Q: The target is a phage ABA sandwich domain-containing protein, possibly just one domain of it: MSNLDRDEWVATAVMDIMGWSWSYRFHPRELIADAWRVLEKLRGKWFVRIADFGRHGWGVELVSETAAIPYVSVTRETVREAICLAALIAVLTGEAED

The starting antibody Fv, numbered sequentially along each chain, is: VH: QVQLVQSGAEVVKPGASVKVSCKASGYNFTRHFMHWVRQAPGQGLEWIGSILPVIGNANYAQKFQGRATLTVDTSISTAYMELSRLRSDDTAVYYCTRPKGKSIYYLAVWGKGTTVTVSS VL: DIVMTQTPLSLSVTPGQPASISCKSSQSLYPFFNPNGISWYLQKPGQSPQSLIYKVSNRVSGVPDRFSGSGSGTDFTLKISRVEAEDVGVYYCGQNNALTATFGSGTKVEIK

A model of the two together, with the target as the first chain:
């Protein structure tokens, strides 16, 4: 998996968007409107908390409606990156067994 | 059955680096966080960091930021922990450990540990 | 960073008597949804740690019911109602989310 495919991971794993079309229309690490679409996809399964830590970056926490602690908590330099990473972790580990 | 098999004991000099491996089996390696924890002789457990293999995202305790490096090789289901600029107080048993599946309320599976001795 | 403080650091117990271990976090484990996500581990001599209690009070499968956990906010307790010889070792409280984990300093439990 190359770094150039990171938006593709969000498009396919989180948003269920078909491969080639994401490259023209969906850039959630670059565009806040697209990052917001990622948040909207997560609603209904996770509660989302976003915090601005100033020079320390942006925090995003995802908490399951049935769980009592944060399922995912990440901090990144931009809110767009924090949203994308948190979403990827939630979806990719949310299907894990045992 | 889920297993974590760690590499053998290491004796290294101060100032050198060490790379410990942890080979996973019996589960989907790419979709579970792998954590690293160490324990100095007679001391408590100390969290080093974690990595999610599918995306290669690593997170570190502040104490280890800049010295520890976590990597994976997904083709052989193996996680690695490298610690640089070793000091005598880095002598410890190093564990890989994995949280329970979807609910990550505790670290459920532990390797047997790799003893690293930093000898001056 | 969250700091977990355990007391006592060591405990010498007559067989069959109760033992109690305290764990205090430097801040509430909530900021969003507040069930205190503390876990308890036992490391027997010469072994890797093993899980005893998760989510404050839930016993891991196979853990005897003489082990119980309680607490809320920043204060948590592990109780052993009747200490047995096989309970000897070092007990750790811990908390973690997907990305990070933090452990208490440990409590060594011995038989008198």
């Amino acid at each position: 998996m190359s770094n150039l495919d990171r938006d593709e991971w969000v498009a396919t794993a989180v948003m269920d968007i078909m491969g080639w079309s994401w490259s023209y229309r969906f850039h959630p690490r670059e565009l806040i409107a697209d990052a917001w679409r990622v948040l909207e996809k997560l609603r209904g399964k996770w509660f989302v908390r976003i915090a601005d830590f100033g020079r320390h970056g942006w925090g995003v926490e995802l908490v399951s409606e049935t769980a009592a602690i944060p399922y995912v908590s990440v901090t990144r330099e931009t809110v767009r990156e924090a949203i994308c990473l948190a979403a990827l972790i939630a979806v990719l580990t949310g299907e894990a067994e045992d | 059955q889920v297993q974590l098999v760690q590499s053998g004991a290491e004796v290294v000099k101060p100032g050198a680096s060490v790379k410990v491996s942890c080979k996973a089996s019996g589960y989907n390696f790419t979709r579970h966080f792998m954590h690293w924890v160490r324990q100095a002789p007679g001391q408590g457990l100390e969290w080093i960091g974690s990595i999610l293999p599918v995306i290669g995202n690593a997170n570190y305790a502040q104490k280890f930021q800049g010295r520890a490096t976590l990597t994976v090789d997904t083709s052989i289901s193996t996680a690695y922990m490298e610690l640089s600029r070793l000091r005598s107080d880095d002598t410890a048993v190093y564990y890989c450990t994995r949280p329970k599946g979807k609910s990550i309320y505790y670290l459920a599976v532990w390797g047997k540990g790799t003893t690293v001795t930093v000898s001056s | 960073d969250i700091v977990m403080t355990q007391t006592p650091l060591s405990l010498s117990v007559t067989p069959g008597q109760p033992a109690s271990i305290s764990c205090k976090s430097s801040q509430s484990l909530y900021p969003f949804f507040n069930p205190n996500g503390i876990s308890w581990y036992l490391q027997k001599p010469g072994q890797s740690p093993q899980s005893l209690i998760y989510k404050v009070s839930n016993r891991v499968s196979g853990v005897p019911d003489r082990f119980s956990g309680s607490g809320s906010g920043t204060d948590f307790t592990l109780k052993i109602s009747r200490v047995e010889a096989e309970d000897v070792g070092v007990y750790y409280c811990g908390q973690n989310n997907a990305l990070t984990a933090t452990f208490g300093s440990g409590t060594k439990v011995e038989i008198k």

A: The structures and effects described here are computed predictions, not measurements, and real binding may differ.

Q: What happens with heavy I55V in CDR-H2 and light P31H in CDR-L1?

A: Computed binding goes down, so the starting design remains the baseline. Neither version has a reliable placement on the target, so contacts cannot explain the drop.

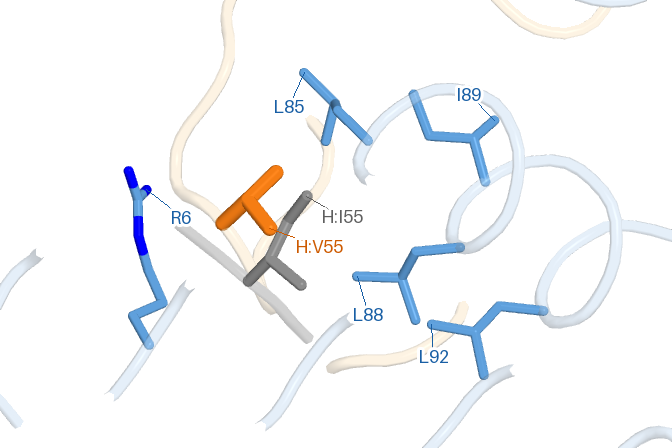
Heavy I55V near target L85, L88, I89 and L92, with the old side chain gray, the new one orange and target residues blue. Only one of the repeated predictions is pictured each time, with dashes for its possible hydrogen bonds; the text goes by what most predictions agree on, which may be fewer bonds.

Q: What about light L29H, in CDR-L1?

A: Computed binding goes up, making this the baseline. The antibody now has a credible placement, but H29 only grazes target F53. That seems too little to explain the gain, so the histidine may act through the loop's shape.

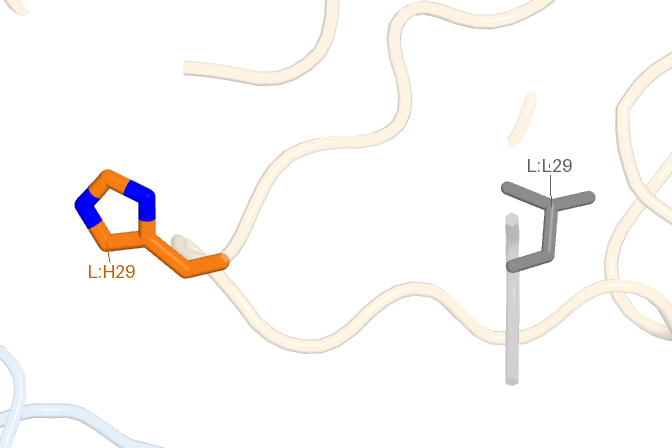
Light L29H, with the old binder laid onto the new pose.

Q: And heavy A58I in CDR-H2 with heavy S103D in CDR-H3?

A: Computed binding holds about level, and neither is kept. Position 58 makes no lasting target contact either way, while D103 brings a negative charge close to the acidic target D98. Heavy K102 gains a backbone hydrogen bond to D98, but heavy R98 loses its salt bridge there, and heavy N57 its hydrogen bond to target R76.

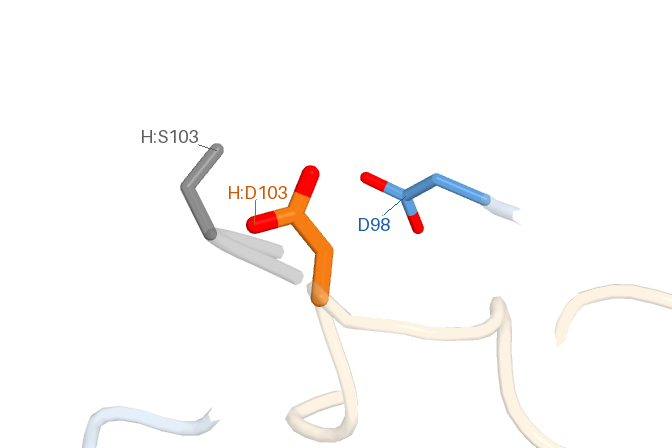
Heavy S103D with target D98.

Q: What does heavy R98N do, at the base of CDR-H3?

A: It sends computed binding down, and the arginine stays. R98 forms a salt bridge with D98 at the target's tail. Asparagine is shorter and neutral and makes no stable contact, so the lost charge pair probably accounts for the drop.

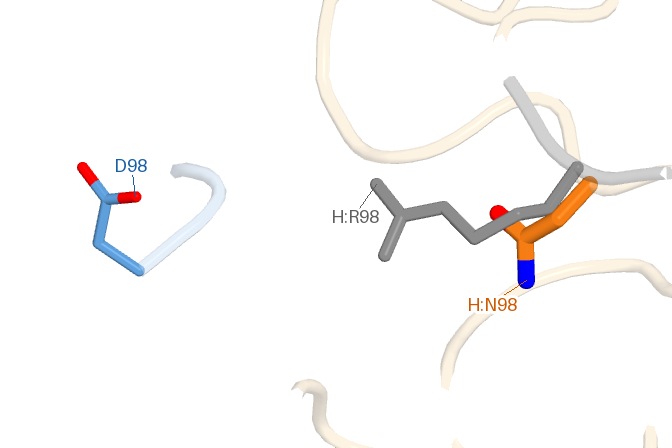
Heavy R98N with target D98.

Q: How does heavy N57D, in CDR-H2, fare?

A: Computed binding goes up, and D57 joins the baseline. The asparagine hydrogen-bonds to target R76 and rests against target L85. Aspartate, nearly the same shape, keeps that packing and forms salt bridges with target R6 and R76. A negative charge between these arginines apparently outweighs heavy I55 losing its contact with target L92.

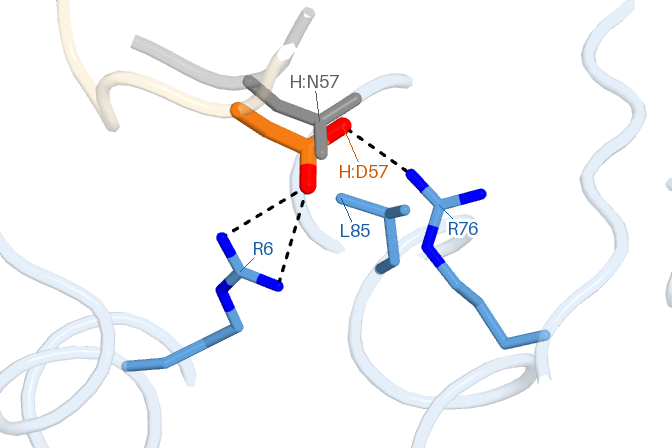
Heavy N57D with target R6, R76 and L85.

Q: What comes of heavy H32K in CDR-H1 with heavy G56R in CDR-H2?

A: Up goes computed binding, and both are carried forward. H32 lies against target A96 and hydrogen-bonds to the backbone of target E97; K32 keeps the A96 contact and instead forms a salt bridge with target D98. G56 only brushes target M1, whereas the long R56 hydrogen-bonds to the side chain and backbone of target S2. Either or both could be responsible.

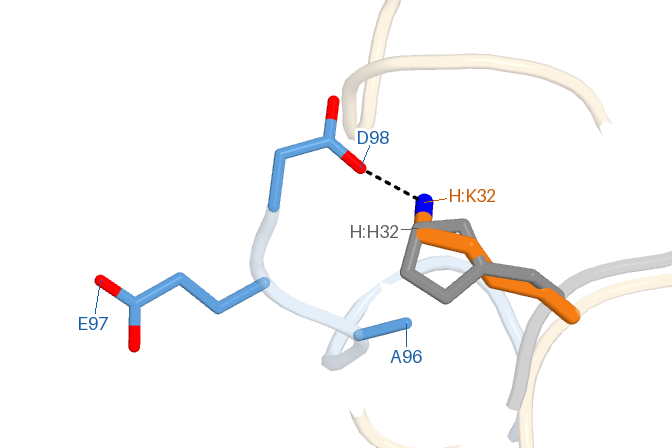
Heavy H32K with target A96, E97 and D98.

Q: Suppose we take heavy F33Y in CDR-H1 with heavy S103Y.

A: Computed binding is essentially unchanged, and the baseline stands. F33 sits against I89 and T93 on a target helix, while Y33, with its added hydroxyl, keeps only I89. Neither residue at 103 holds on to the target. Heavy Y105 picks up contact with target Y71, which may offset the loss.

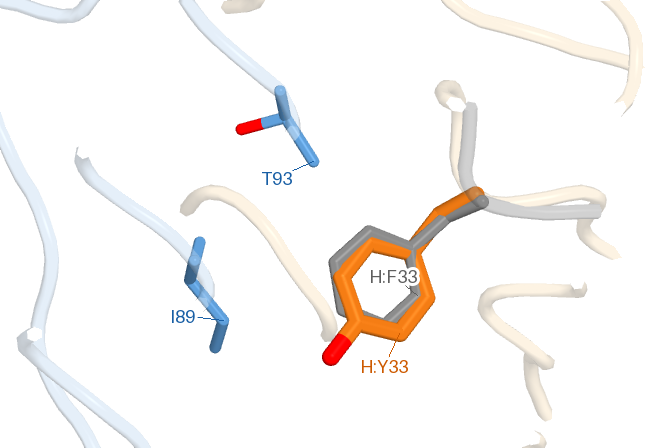
Heavy F33Y with target I89 and T93.

Q: What about heavy R31P in CDR-H1 with light N34F in CDR-L1?

A: Computed binding goes down, and both are discarded. R31 lies along target L92 and A96, hydrogen-bonds to the L92 backbone and forms a salt bridge with target E95. Proline has neither the reach nor the charge, and only skims target L92 and T93. Light F34 gives up the asparagine's contact with target Y71, and light N97 loses its hydrogen bond to target S73. The cost cannot be assigned to one substitution.

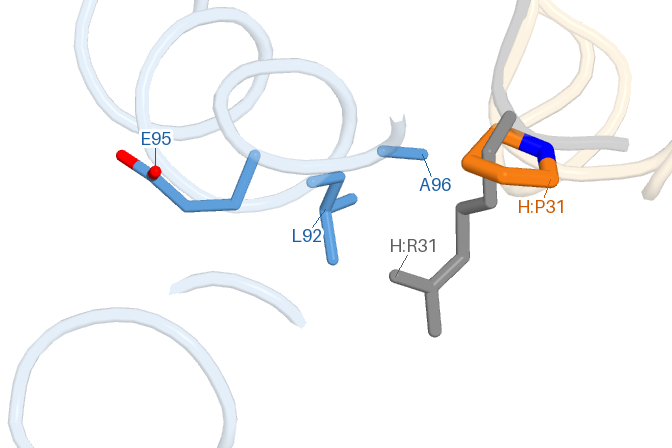
Heavy R31P with target L92, E95 and A96.

Q: And heavy R31E with light F32I, in CDR-L1?

A: Computed binding goes down sharply, so the baseline is retained. Light F32 spreads its ring over the target's strands, touching R49, A51, F53, G59, V60, E61 and S73; the smaller, branched isoleucine has no lasting contact. Heavy E31 carries the wrong charge to pair with target E95 and merely grazes target L92, T93 and G94. The antibody shifts, with light Y30 leaving target H56 and light N97 leaving target S73. Both substitutions plausibly contribute.

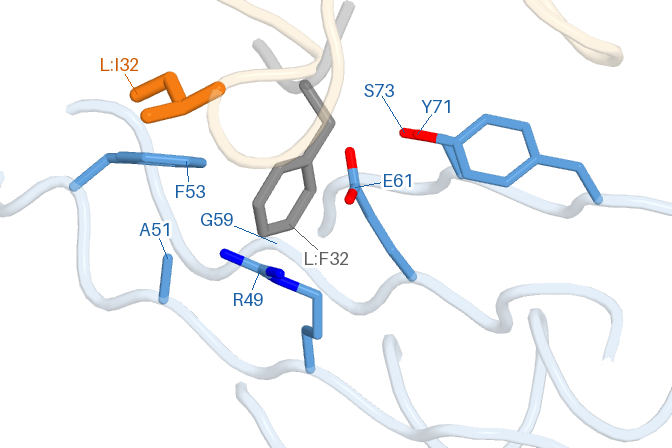
Light F32I with target R49, A51, F53, G59, E61, Y71 and S73.

Q: What follows from heavy R98Q and heavy Y105F, both in CDR-H3?

A: Computed binding stays about the same, and neither is adopted. Q98 loses the salt bridge to target D98, while F105 keeps the tyrosine's packing on target P70 and adds target Y71. R98N lowers computed binding on an earlier baseline, so the added packing may compensate here, or heavy K32, now also paired with D98, may make the arginine less necessary.

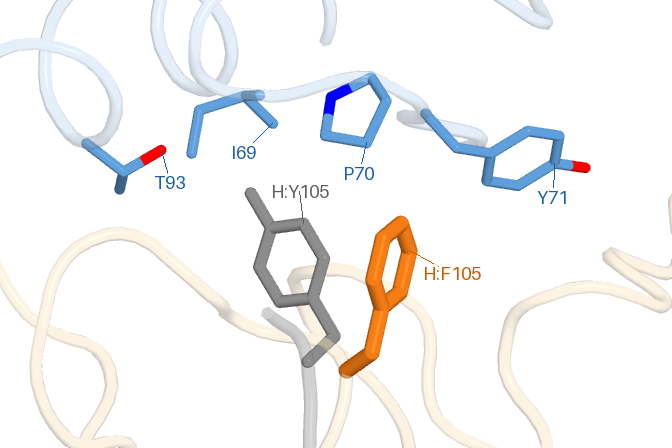
Heavy Y105F with target I69, P70, Y71 and T93.

Q: What does heavy S103E do alone?

A: It leaves computed binding roughly where it is, so serine stays. Neither side chain engages the target consistently. Heavy Y105 gains packing and a hydrogen bond to the backbone at target Y71, while heavy K32 slips off target A96, changes that may cancel.

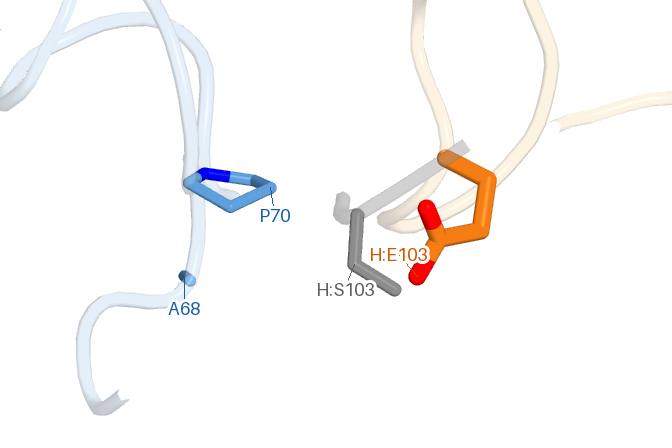
Heavy S103E with target A68 and P70.

Q: How about heavy R31Y with light N34S?

A: There is a large move down in computed binding, and the baseline holds. Y31 still rests on target L92 but lacks the arginine's salt bridge, hydrogen bond and A96 contact. The small light S34 leaves target Y71 and only brushes target I69 and P70. Heavy K32, light Y30 and light F32 also lose contact with target A96, H56 and S73, respectively. Heavy R31 looks valuable, though it is never changed alone.

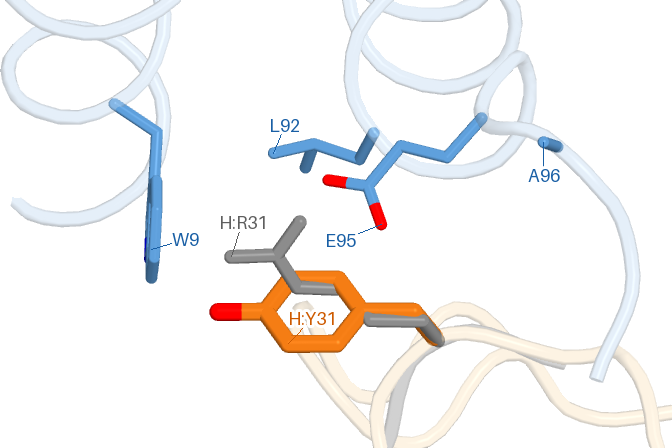
Heavy R31Y with target W9, L92, E95 and A96.

Q: And light F32Q by itself?

A: With glutamine, computed binding goes down, so F32 is kept. The flexible, polar side chain retains none of the ring's broad packing on the target's strands. Light N34 also leaves target Y71, and light N97 loses its bond to target S73. This single substitution suggests that the ring anchors the surrounding light-chain contacts.

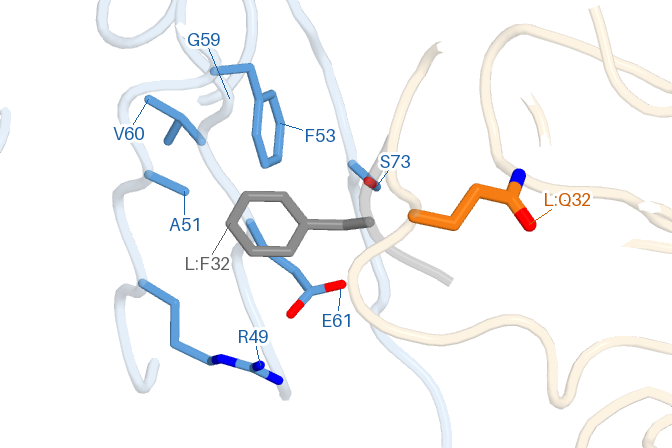
Light F32Q with target R49, A51, F53, G59, V60, E61 and S73.

Q: What happens with heavy I104S in CDR-H3 and light V56I in CDR-L2?

A: Computed binding goes up, and both enter the baseline. Neither position makes steady target contact, before or after. However, heavy K102 now packs against target P70, hydrogen-bonds to the backbone of target A68 and pairs backbone to backbone with target Y71. The substitutions may let CDR-H3 settle against this target loop, though their shares are unknown.

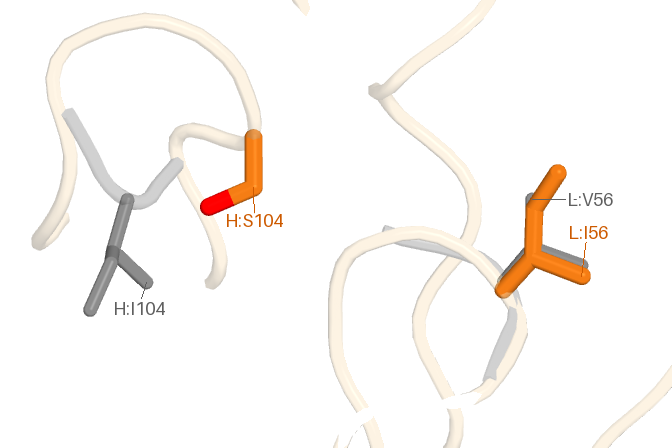
Heavy I104S and light V56I, with the old binder laid onto the new pose.

Q: What about heavy S103Y on this baseline?

A: Computed binding goes down, and serine remains. S103 lightly touches target Y71, whereas tyrosine finds no stable contact. Heavy F33 gains packing on target T93, but heavy K102 loses its hold on target A68, and heavy R31 its salt bridge to target E95. The same substitution alongside F33Y makes little difference, so bulk here may matter only once neighboring K102 lies against the target loop.

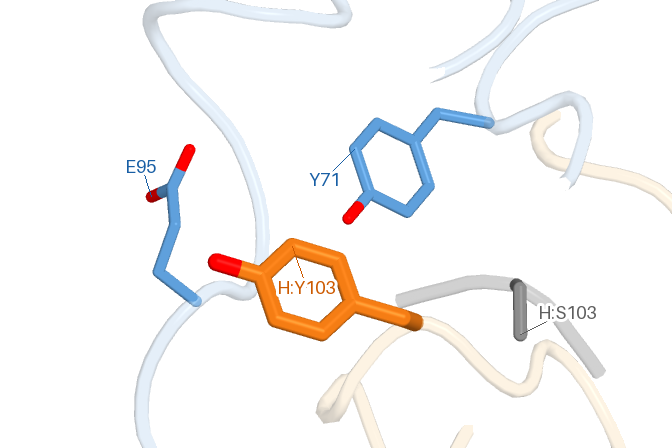
Heavy S103Y with target Y71 and E95.

Q: Which design is best overall?

A: The one carrying light L29H and V56I with heavy H32K, G56R, N57D and I104S. Its computed binding is far above the start's, and its interface is confidently predicted: VH: QVQLVQSGAEVVKPGASVKVSCKASGYNFTRKFMHWVRQAPGQGLEWIGSILPVIRDANYAQKFQGRATLTVDTSISTAYMELSRLRSDDTAVYYCTRPKGKSSYYLAVWGKGTTVTVSS VL: DIVMTQTPLSLSVTPGQPASISCKSSQSHYPFFNPNGISWYLQKPGQSPQSLIYKISNRVSGVPDRFSGSGSGTDFTLKISRVEAEDVGVYYCGQNNALTATFGSGTKVEIK

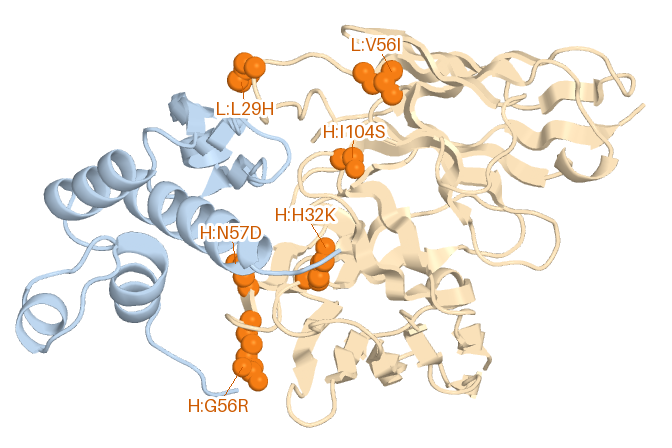
The final complex, with the target pale blue, the binder pale orange and side chains that differ from the start as orange spheres.

Q: What does this target want from a binder?

A: The predictions favor an aromatic ring at light 32 on the target's strands, supported by light Y30, N34 and N97. They favor matched charges: aspartate at heavy 57 between target R6 and R76, and long, positive side chains at heavy 31 and 32 for target E95 and D98.

In the final model, hydrophobic heavy F33, L52, V54 and I55 cover target W9, L88, I89, L92 and T93. Heavy R56 hydrogen-bonds to target N3, and heavy K102 holds the target loop from A68 to Y71. Indirect effects appear to count too, favoring histidine at light 29 and the pairing of heavy S104 with light I56.

The predictions argue against replacing the light F32 ring, giving up heavy R31 or light N34, leaving target D98 without a positive partner, and placing tyrosine at heavy 103 once K102 is engaged.